Designing a minibinder against a gamma-glutamylcyclotransferase AIG2-like domain

The target is a gamma-glutamylcyclotransferase AIG2-like domain-containing protein from Cellvibrionales.

Target sequence: MKLYAAYGSNLNLHQMKERCPAAKLISAGILHGWQLCFRGVADIVQSKNSVVPVGVYETTAACERSLDIYEDYPTLYGKQIVSVQMSEALLDCFAYVMNPGFELGPPSGHYFDTILGGYDNWDMPYEPLIESLQNAFQENDKDISKTTHWSQHQFLSRLEADYRLSQLKKRTHTKNRI

The starting binder has 64 residues: MTKKERLLYVVEHMEKLKDYQTEKNKERLEEIIEEMKKYDLDDDEVADYFLGELDEVTQNYPPQ

Predicted starting complex, target first:
């Protein structure tokens, strides 16, 4: 049994139940010193003053074999052990971290919306997701052929992303008033 | 990576996920693969067309 830290679409409980029916939800947590980004699909990079919200699952060996296939491990994603802050404890979890060689680039709308559903499943703050989507558009003439291929045809346009960002900022403001 | 290379990578990755896909999704994937055989995939417009056809097949099976 191993602890798995999810930060992308595997936060979505419906998706994760399909991929790993034997996985058990443990708790949301915080991955300190890492930053969420998009390279067509989600990645995390070390960043001293940043955090990534994660969902922690307890996984079986069968779960990990299934996840390895979905992640195209070891070609697209590698694995490493990360320390996740959960309430009063730091626990070692494995996480999938993208191998080098891909540039920032926007996700598809469907994929982003799946992650957003995951954020709602775990009651996560939206700020890291907002920042990550904004940063996916930092370079106006970015060559999308250098990001991962999953987003290439259906990736969000700036207008589609701006709409989602506007909605998330409104939802964040409303949550903070409650 | 060329559009042809991206297309073939996506197909290969979905083949690895065969046992995790619904029967409907596998049937659609195989239809697309058979249709691809009829065209020159080095043509970027052709490769882009098939990447578009794969959207429904891939959308529920992303990495991370």
């Amino acid at each position: 049994m191993k602890l798995y830290a999810a930060y992308g679409s595997n936060l979505n409980l419906h998706q994760m139940k399909e991929r790993c029916p034997a996985a058990k939800l443990i708790s949301a947590g915080i991955l300190h010193g890492w930053q969420l980004c998009f390279r067509g699909v989600a990645d995390i990079v070390q960043s001293k003053n940043s955090v990534v919200p994660v969902g922690v699952y307890e996984t079986t060996a069968a779960c990990e074999r299934s996840l390895d296939i979905y992640e195209d491990y070891p070609t697209l994603y590698g694995k490493q052990i990360v320390s996740v802050q959960m309430s009063e404890a730091l626990l070692d979890c494995f996480a999938y971290v993208m191998n080098p060689g891909f540039e920032l680039g926007p996700p598809s709308g469907h994929y982003f919306d799946t992650i957003l559903g995951g954020y709602d499943n775990w009651d996560m703050p939206y700020e890291p997701l907002i920042e990550s989507l904004q940063n996916a558009f930092q370079e106006n003439d970015k060559d999308i052929s250098k990001t991962t291929h999953w987003s290439q045809h259906q990736f969000l346009s700036r207008l589609e992303a701006d709409y989602r960002l506007s909605q998330l900022k409104k939802r964040t403001h409303t949550k903070n008033r409650i | 990576m060329t559009k042809k290379e991206r297309l073939l990578y996506v197909v290969e990755h979905m083949e690895k996920l065969k046992d995790y896909q619904t029967e409907k999704n596998k049937e659609r994937l195989e239809e697309i693969i058979e249709e691809m055989k009829k065209y020159d995939l080095d043509d970027d417009e052709v490769a882009d067309y098939f990447l578009g056809e794969l959207d429904e097949v891939t959308q529920n099976y992303p990495p991370q």

The target's site includes a helix bearing Ile69 and Tyr70, neighbouring Asp72, a loop around Trp150, and a patch around Tyr7 and Ser9. The binder meets it with its first and third helices and its C-terminal tail. Nothing here has been made or tested; structures and outcomes alike are computed.

Each variant is compared with the baseline, the best design so far, and its substitutions are kept only where stated.

Binder Gln59, in the third helix, rests against target His110. What does Gln59Lys do?

Prediction: Binding is essentially unchanged. Lysine keeps the contact and adds a hydrogen bond through its backbone, suggesting that either long polar side chain serves.

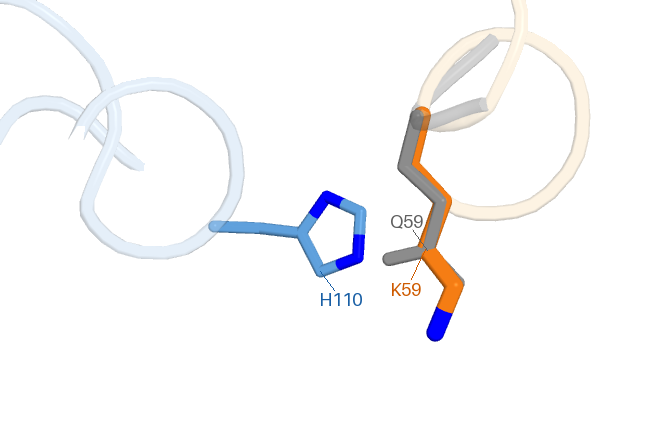
Gln59Lys beside target His110, with the old side chain gray, the new one orange and target residues blue. Here and below, any dashes link polar atoms that lie close in one sampled model; the text goes by what most predictions agree on, which may be fewer bonds.

Lys16, in the binder's first helix, forms a salt bridge with target Asp72. What follows from Lys16Pro?

Prediction: The result is a large predicted loss, with no reliable placement of the binder. Proline removes the charge and probably disrupts the helix too.

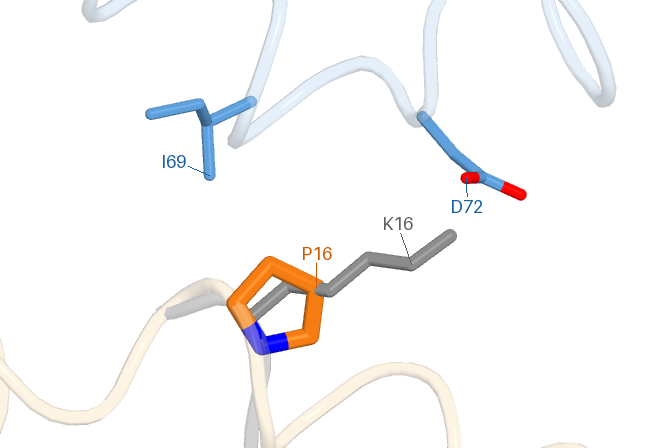
Lys16Pro with target Ile69 and Asp72.

Binder His13 hydrogen-bonds to the backbone of target Ile69 and Tyr70 and touches Asp72 and Trp150. How does His13Tyr fare?

Prediction: Predicted binding holds level. Tyrosine drops the Ile69 bond but keeps the rest and leans on target Tyr70, so another polar ring seems adequate.

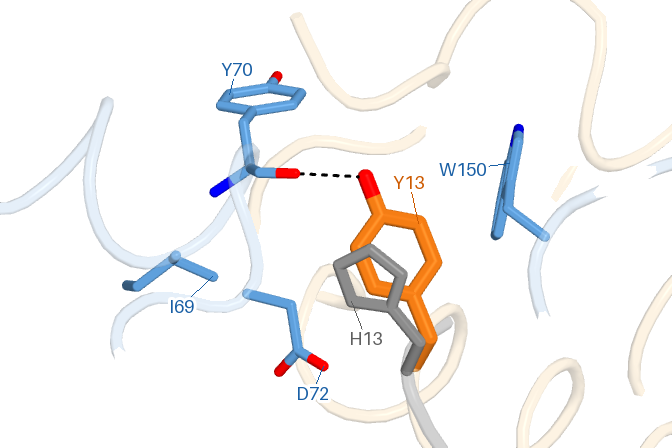
His13Tyr among target Ile69, Tyr70, Asp72 and Trp150.

The binder ends in Gln64, which hydrogen-bonds to target Tyr4 and, through its backbone, to Ser9, Glu71 and Tyr111. What about Gln64Ile?

Prediction: Isoleucine is predicted to weaken binding sharply, and the binder's position becomes uncertain. A branched hydrocarbon probably suits these polar surroundings poorly.

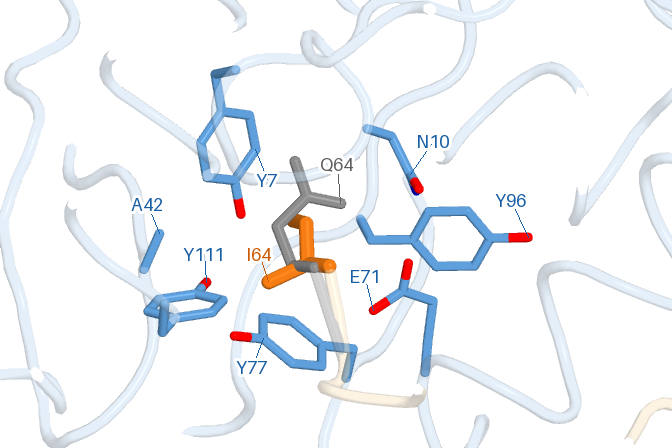
Gln64Ile with target Tyr7, Glu71, Tyr77 and Tyr96.

Binder Gln59 touches target His110, while Tyr61, in the tail, lies against target Tyr70. What if Gln59Met and Tyr61Leu come together?

Prediction: The pair is predicted to diminish binding greatly, leaving no dependable model of the complex. Losing the aromatic ring may matter, but neither substitution is isolated.

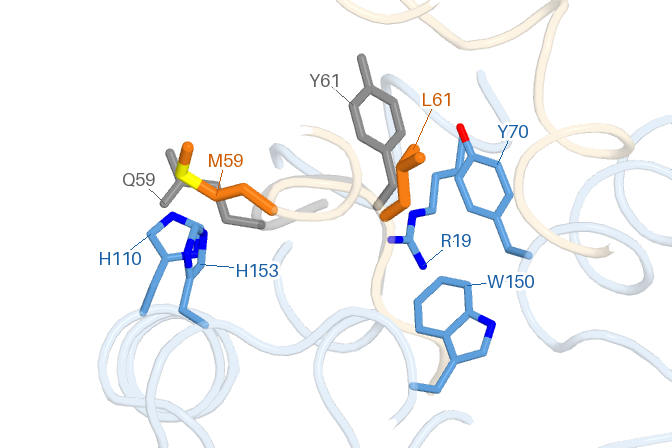
Gln59Met and Tyr61Leu near target Tyr70 and His110.

Suppose Gln59Met, beside target His110, accompanies Gln64Glu, which alters the amide bonded to target Tyr4. What then?

Prediction: A large predicted loss follows, with no trustworthy binding arrangement. Glutamate might be repelled by target Glu71, though methionine could share the blame.

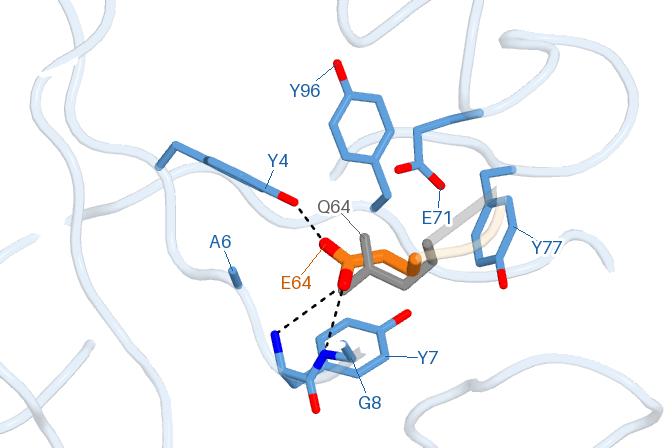
Gln64Glu with target Tyr4, Tyr7, Glu71 and Tyr77.

In the binder's first helix, Lys3 has no lasting target contact, and Met14 touches target Trp150. What comes of Lys3Ser with Met14Ile?

Prediction: Together they are predicted to weaken binding. Neither new residue holds a contact, and binder Tyr9 leaves target His149. Isoleucine may lack the reach for Trp150, though serine's part is unknown.

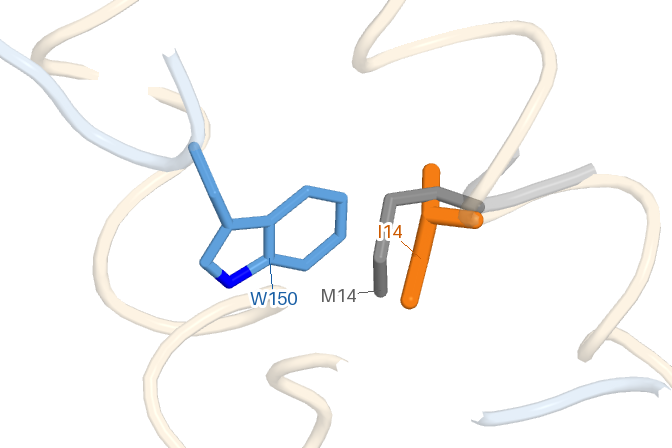
Met14Ile and target Trp150.

Pro62, in the binder's tail, touches target Tyr111 and makes a backbone hydrogen bond to Arg19. What does Pro62His bring?

Prediction: Histidine is predicted to boost binding, and this variant becomes the baseline. It keeps both contacts and reaches target Trp150, which binder Val10 now touches too. Fuller coverage of that large ring plausibly helps. Binder Arg6 also gains a hydrogen bond to the backbone of target Ile144.

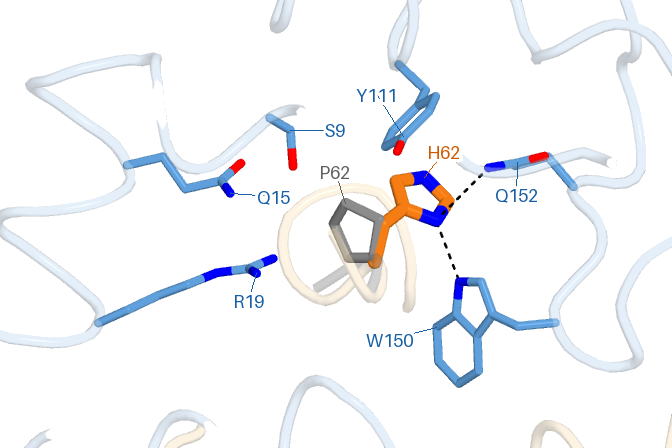
Pro62His with target Arg19, Tyr111 and Trp150.

Gly52, in the binder's third helix, only grazes target His153. How about Gly52Lys?

Prediction: There is no appreciable predicted change. Lysine does settle against the histidine, but that contact apparently adds little.

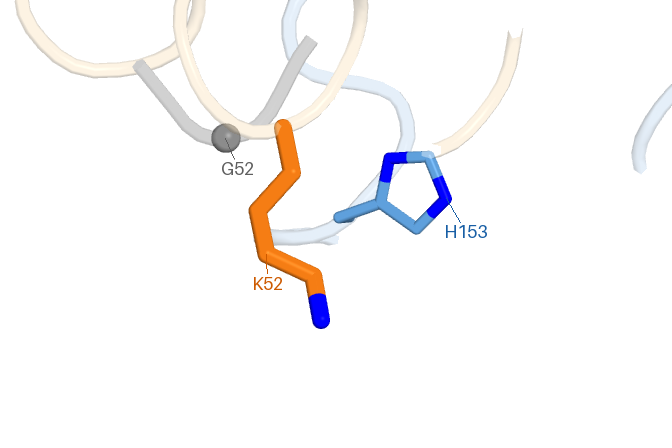
Gly52Lys beside target His153.

Binder Tyr20 lies against target Ser66, Ile69 and Tyr70. What happens with Tyr20Phe?

Prediction: Modelled binding stays about the same. Phenylalanine keeps those neighbours, so the hydroxyl appears dispensable, although some contacts elsewhere lapse.

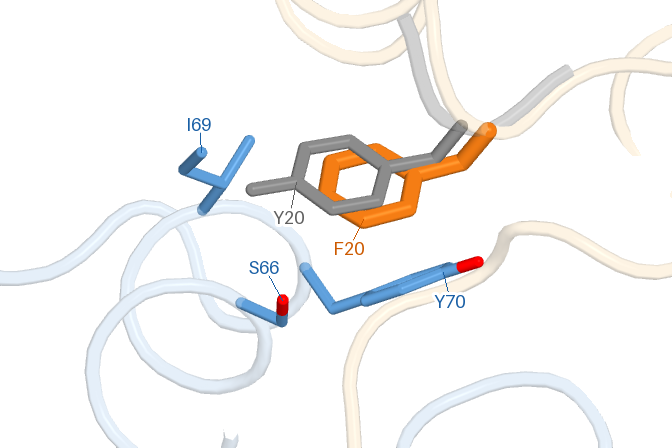
Tyr20Phe against target Ser66, Ile69 and Tyr70.

Binder Pro63 nestles against target Leu76, Tyr77 and Trp150, while Gln64 now hydrogen-bonds to target Tyr7 and the Tyr96 backbone, among others. What do Pro63Ile and Gln64His do together?

Prediction: They are predicted to diminish binding severely. Isoleucine retains only Trp150, and histidine loses the bonds to Tyr7 and Tyr96. The tail seems to fit less well, through either substitution or both.

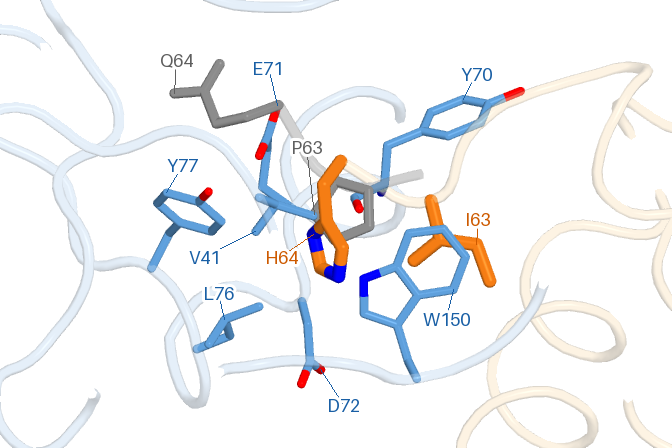
Pro63Ile and Gln64His with target Glu71, Leu76, Tyr77 and Trp150.

Binder Met14 still touches target Trp150. What is the effect of Met14Ala alone?

Prediction: The predicted loss is large. Alanine makes no lasting contact, and binder Val10 also leaves the tryptophan. Alongside the isoleucine variant, this suggests that methionine's long nonpolar chain matters here.

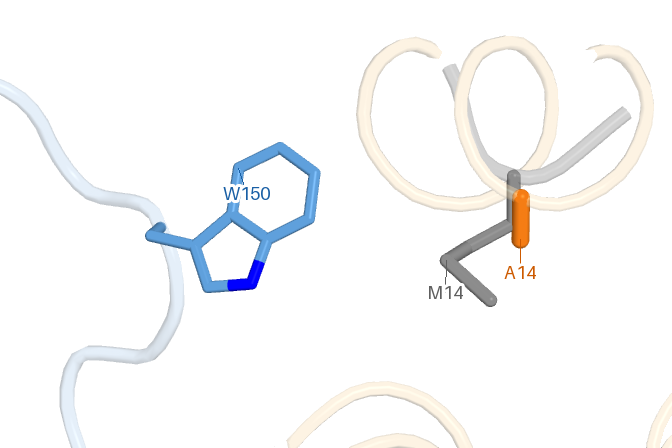
Met14Ala and target Trp150.

Where does Pro63Phe lead, replacing the binder proline that meets target Leu76, Tyr77 and Trp150?

Prediction: Phenylalanine is predicted to weaken binding, even though it keeps those contacts and adds target Val41, Tyr70 and Glu71. Contacts alone do not explain this; perhaps proline's rigidity holds the tail in shape.

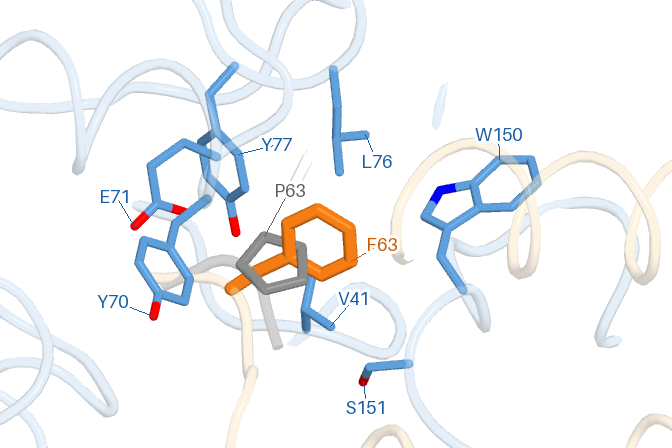
Pro63Phe among target Val41, Leu76, Tyr77 and Trp150.

Binder Tyr61 rests on target Tyr70. What should we expect of Tyr61Glu?

Prediction: Glutamate brings a steep predicted loss. It hydrogen-bonds to Tyr70, but that seems a poor exchange for contact between aromatic rings, which the earlier leucine variant also lacked.

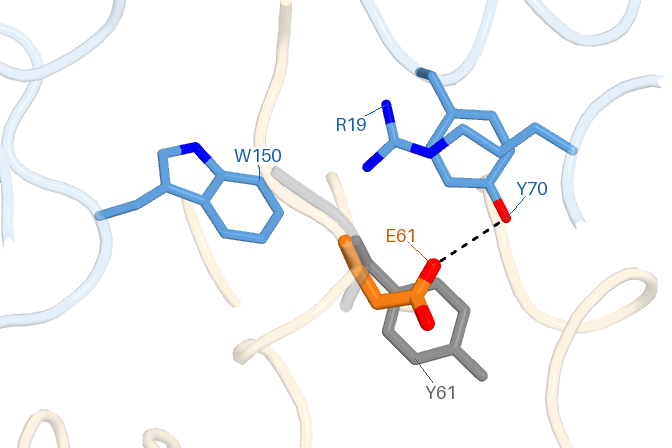
Tyr61Glu with target Arg19, Tyr70 and Trp150.

Binder Asn60 and His62 both make backbone hydrogen bonds to target Arg19, and His62 touches Tyr111 and Trp150. What results from Asn60Asp with His62Arg?

Prediction: The pair is predicted to strengthen binding, and both substitutions join the baseline. The old contacts persist, while aspartate hydrogen-bonds to target His110 and arginine to Ser108. These additions may outweigh the backbone partners that binder His13 loses, but neither substitution can claim the credit alone.

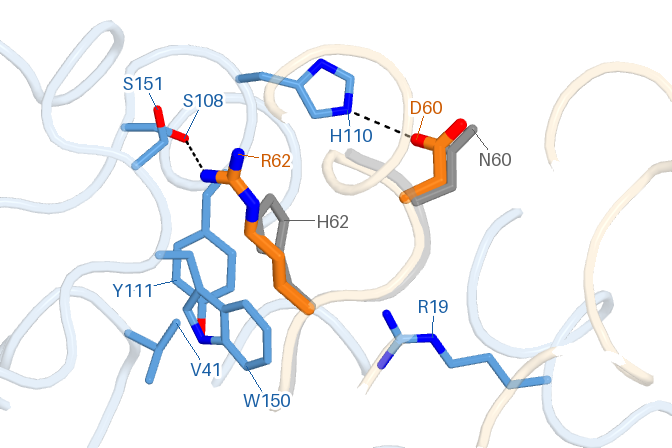
Asn60Asp and His62Arg with target Arg19, Ser108, His110 and Trp150.

Val10, in the binder's first helix, touches target Trp150. What does Val10Ile change?

Prediction: This is a predicted gain, and isoleucine enters the baseline. The partner remains Trp150, so the extra carbon may simply fit the ring more snugly. Binder Gln59 also gains a hydrogen bond to target Ser108.

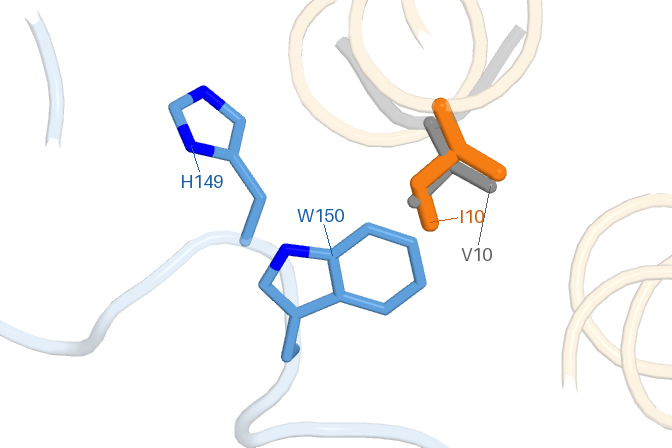
Val10Ile near target His149 and Trp150.

Binder Met1 touches target His149, and Ile10 touches target Trp150. How do Met1Leu and Ile10Leu fare together?

Prediction: They are predicted to diminish binding. Both contacts survive and Leu1 adds a backbone hydrogen bond to target Ser145, but binder Gln59 and Gln64 lose their bonds to target Ser108 and Glu71, respectively. Side-chain shape at position 10 may matter, though the two effects cannot be separated.

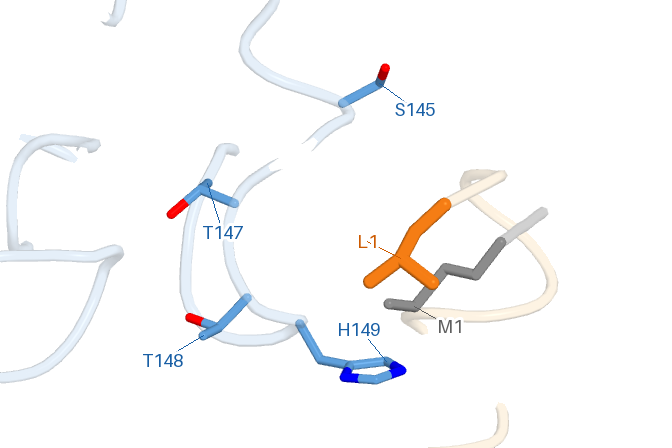
Met1Leu with target Ser145, Thr147, Thr148 and His149.

The best design overall carries Val10Ile, Asn60Asp and Pro62Arg, the last by way of histidine. It is predicted to bind far better than the starting design, with a confidently modelled interface.

Final sequence: MTKKERLLYIVEHMEKLKDYQTEKNKERLEEIIEEMKKYDLDDDEVADYFLGELDEVTQDYRPQ

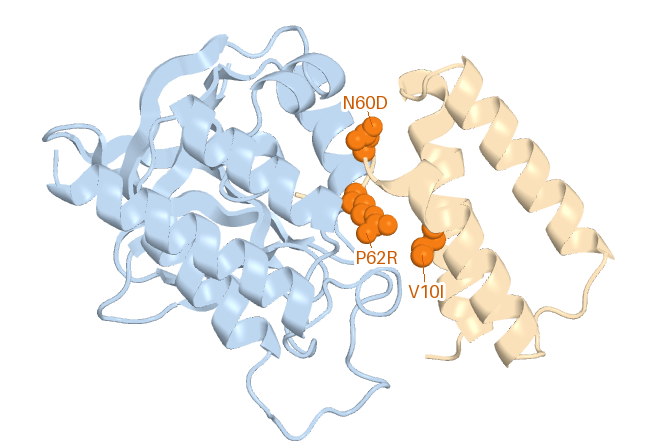
The final complex, with the target pale blue, the binder pale orange and side chains that differ from the start as orange spheres.

What does this target want from a binder? The predictions favor covering target Trp150, with isoleucine at binder position 10 and a side chain at 62 that reaches the ring: histidine, or better still arginine paired with Asp60. They also favor keeping Met14, although it has no steady target contact in the final model.

In the binder's tail, the predictions favor aromatic Tyr61, rigid Pro63 and the neutral amide of Gln64 within its hydrogen-bond network. Along the first helix, Lys16 pairs with target Asp72, and rings at binder positions 13 and 20 meet target Tyr70, with some freedom in the choice of ring. Binder positions 52 and 59 tolerate lysine without predicted benefit.

The predictions argue against proline at binder position 16, shortening Met14, glutamate at 61, phenylalanine at 63 and replacing Gln64. Extra contacts alone do not ensure a predicted gain.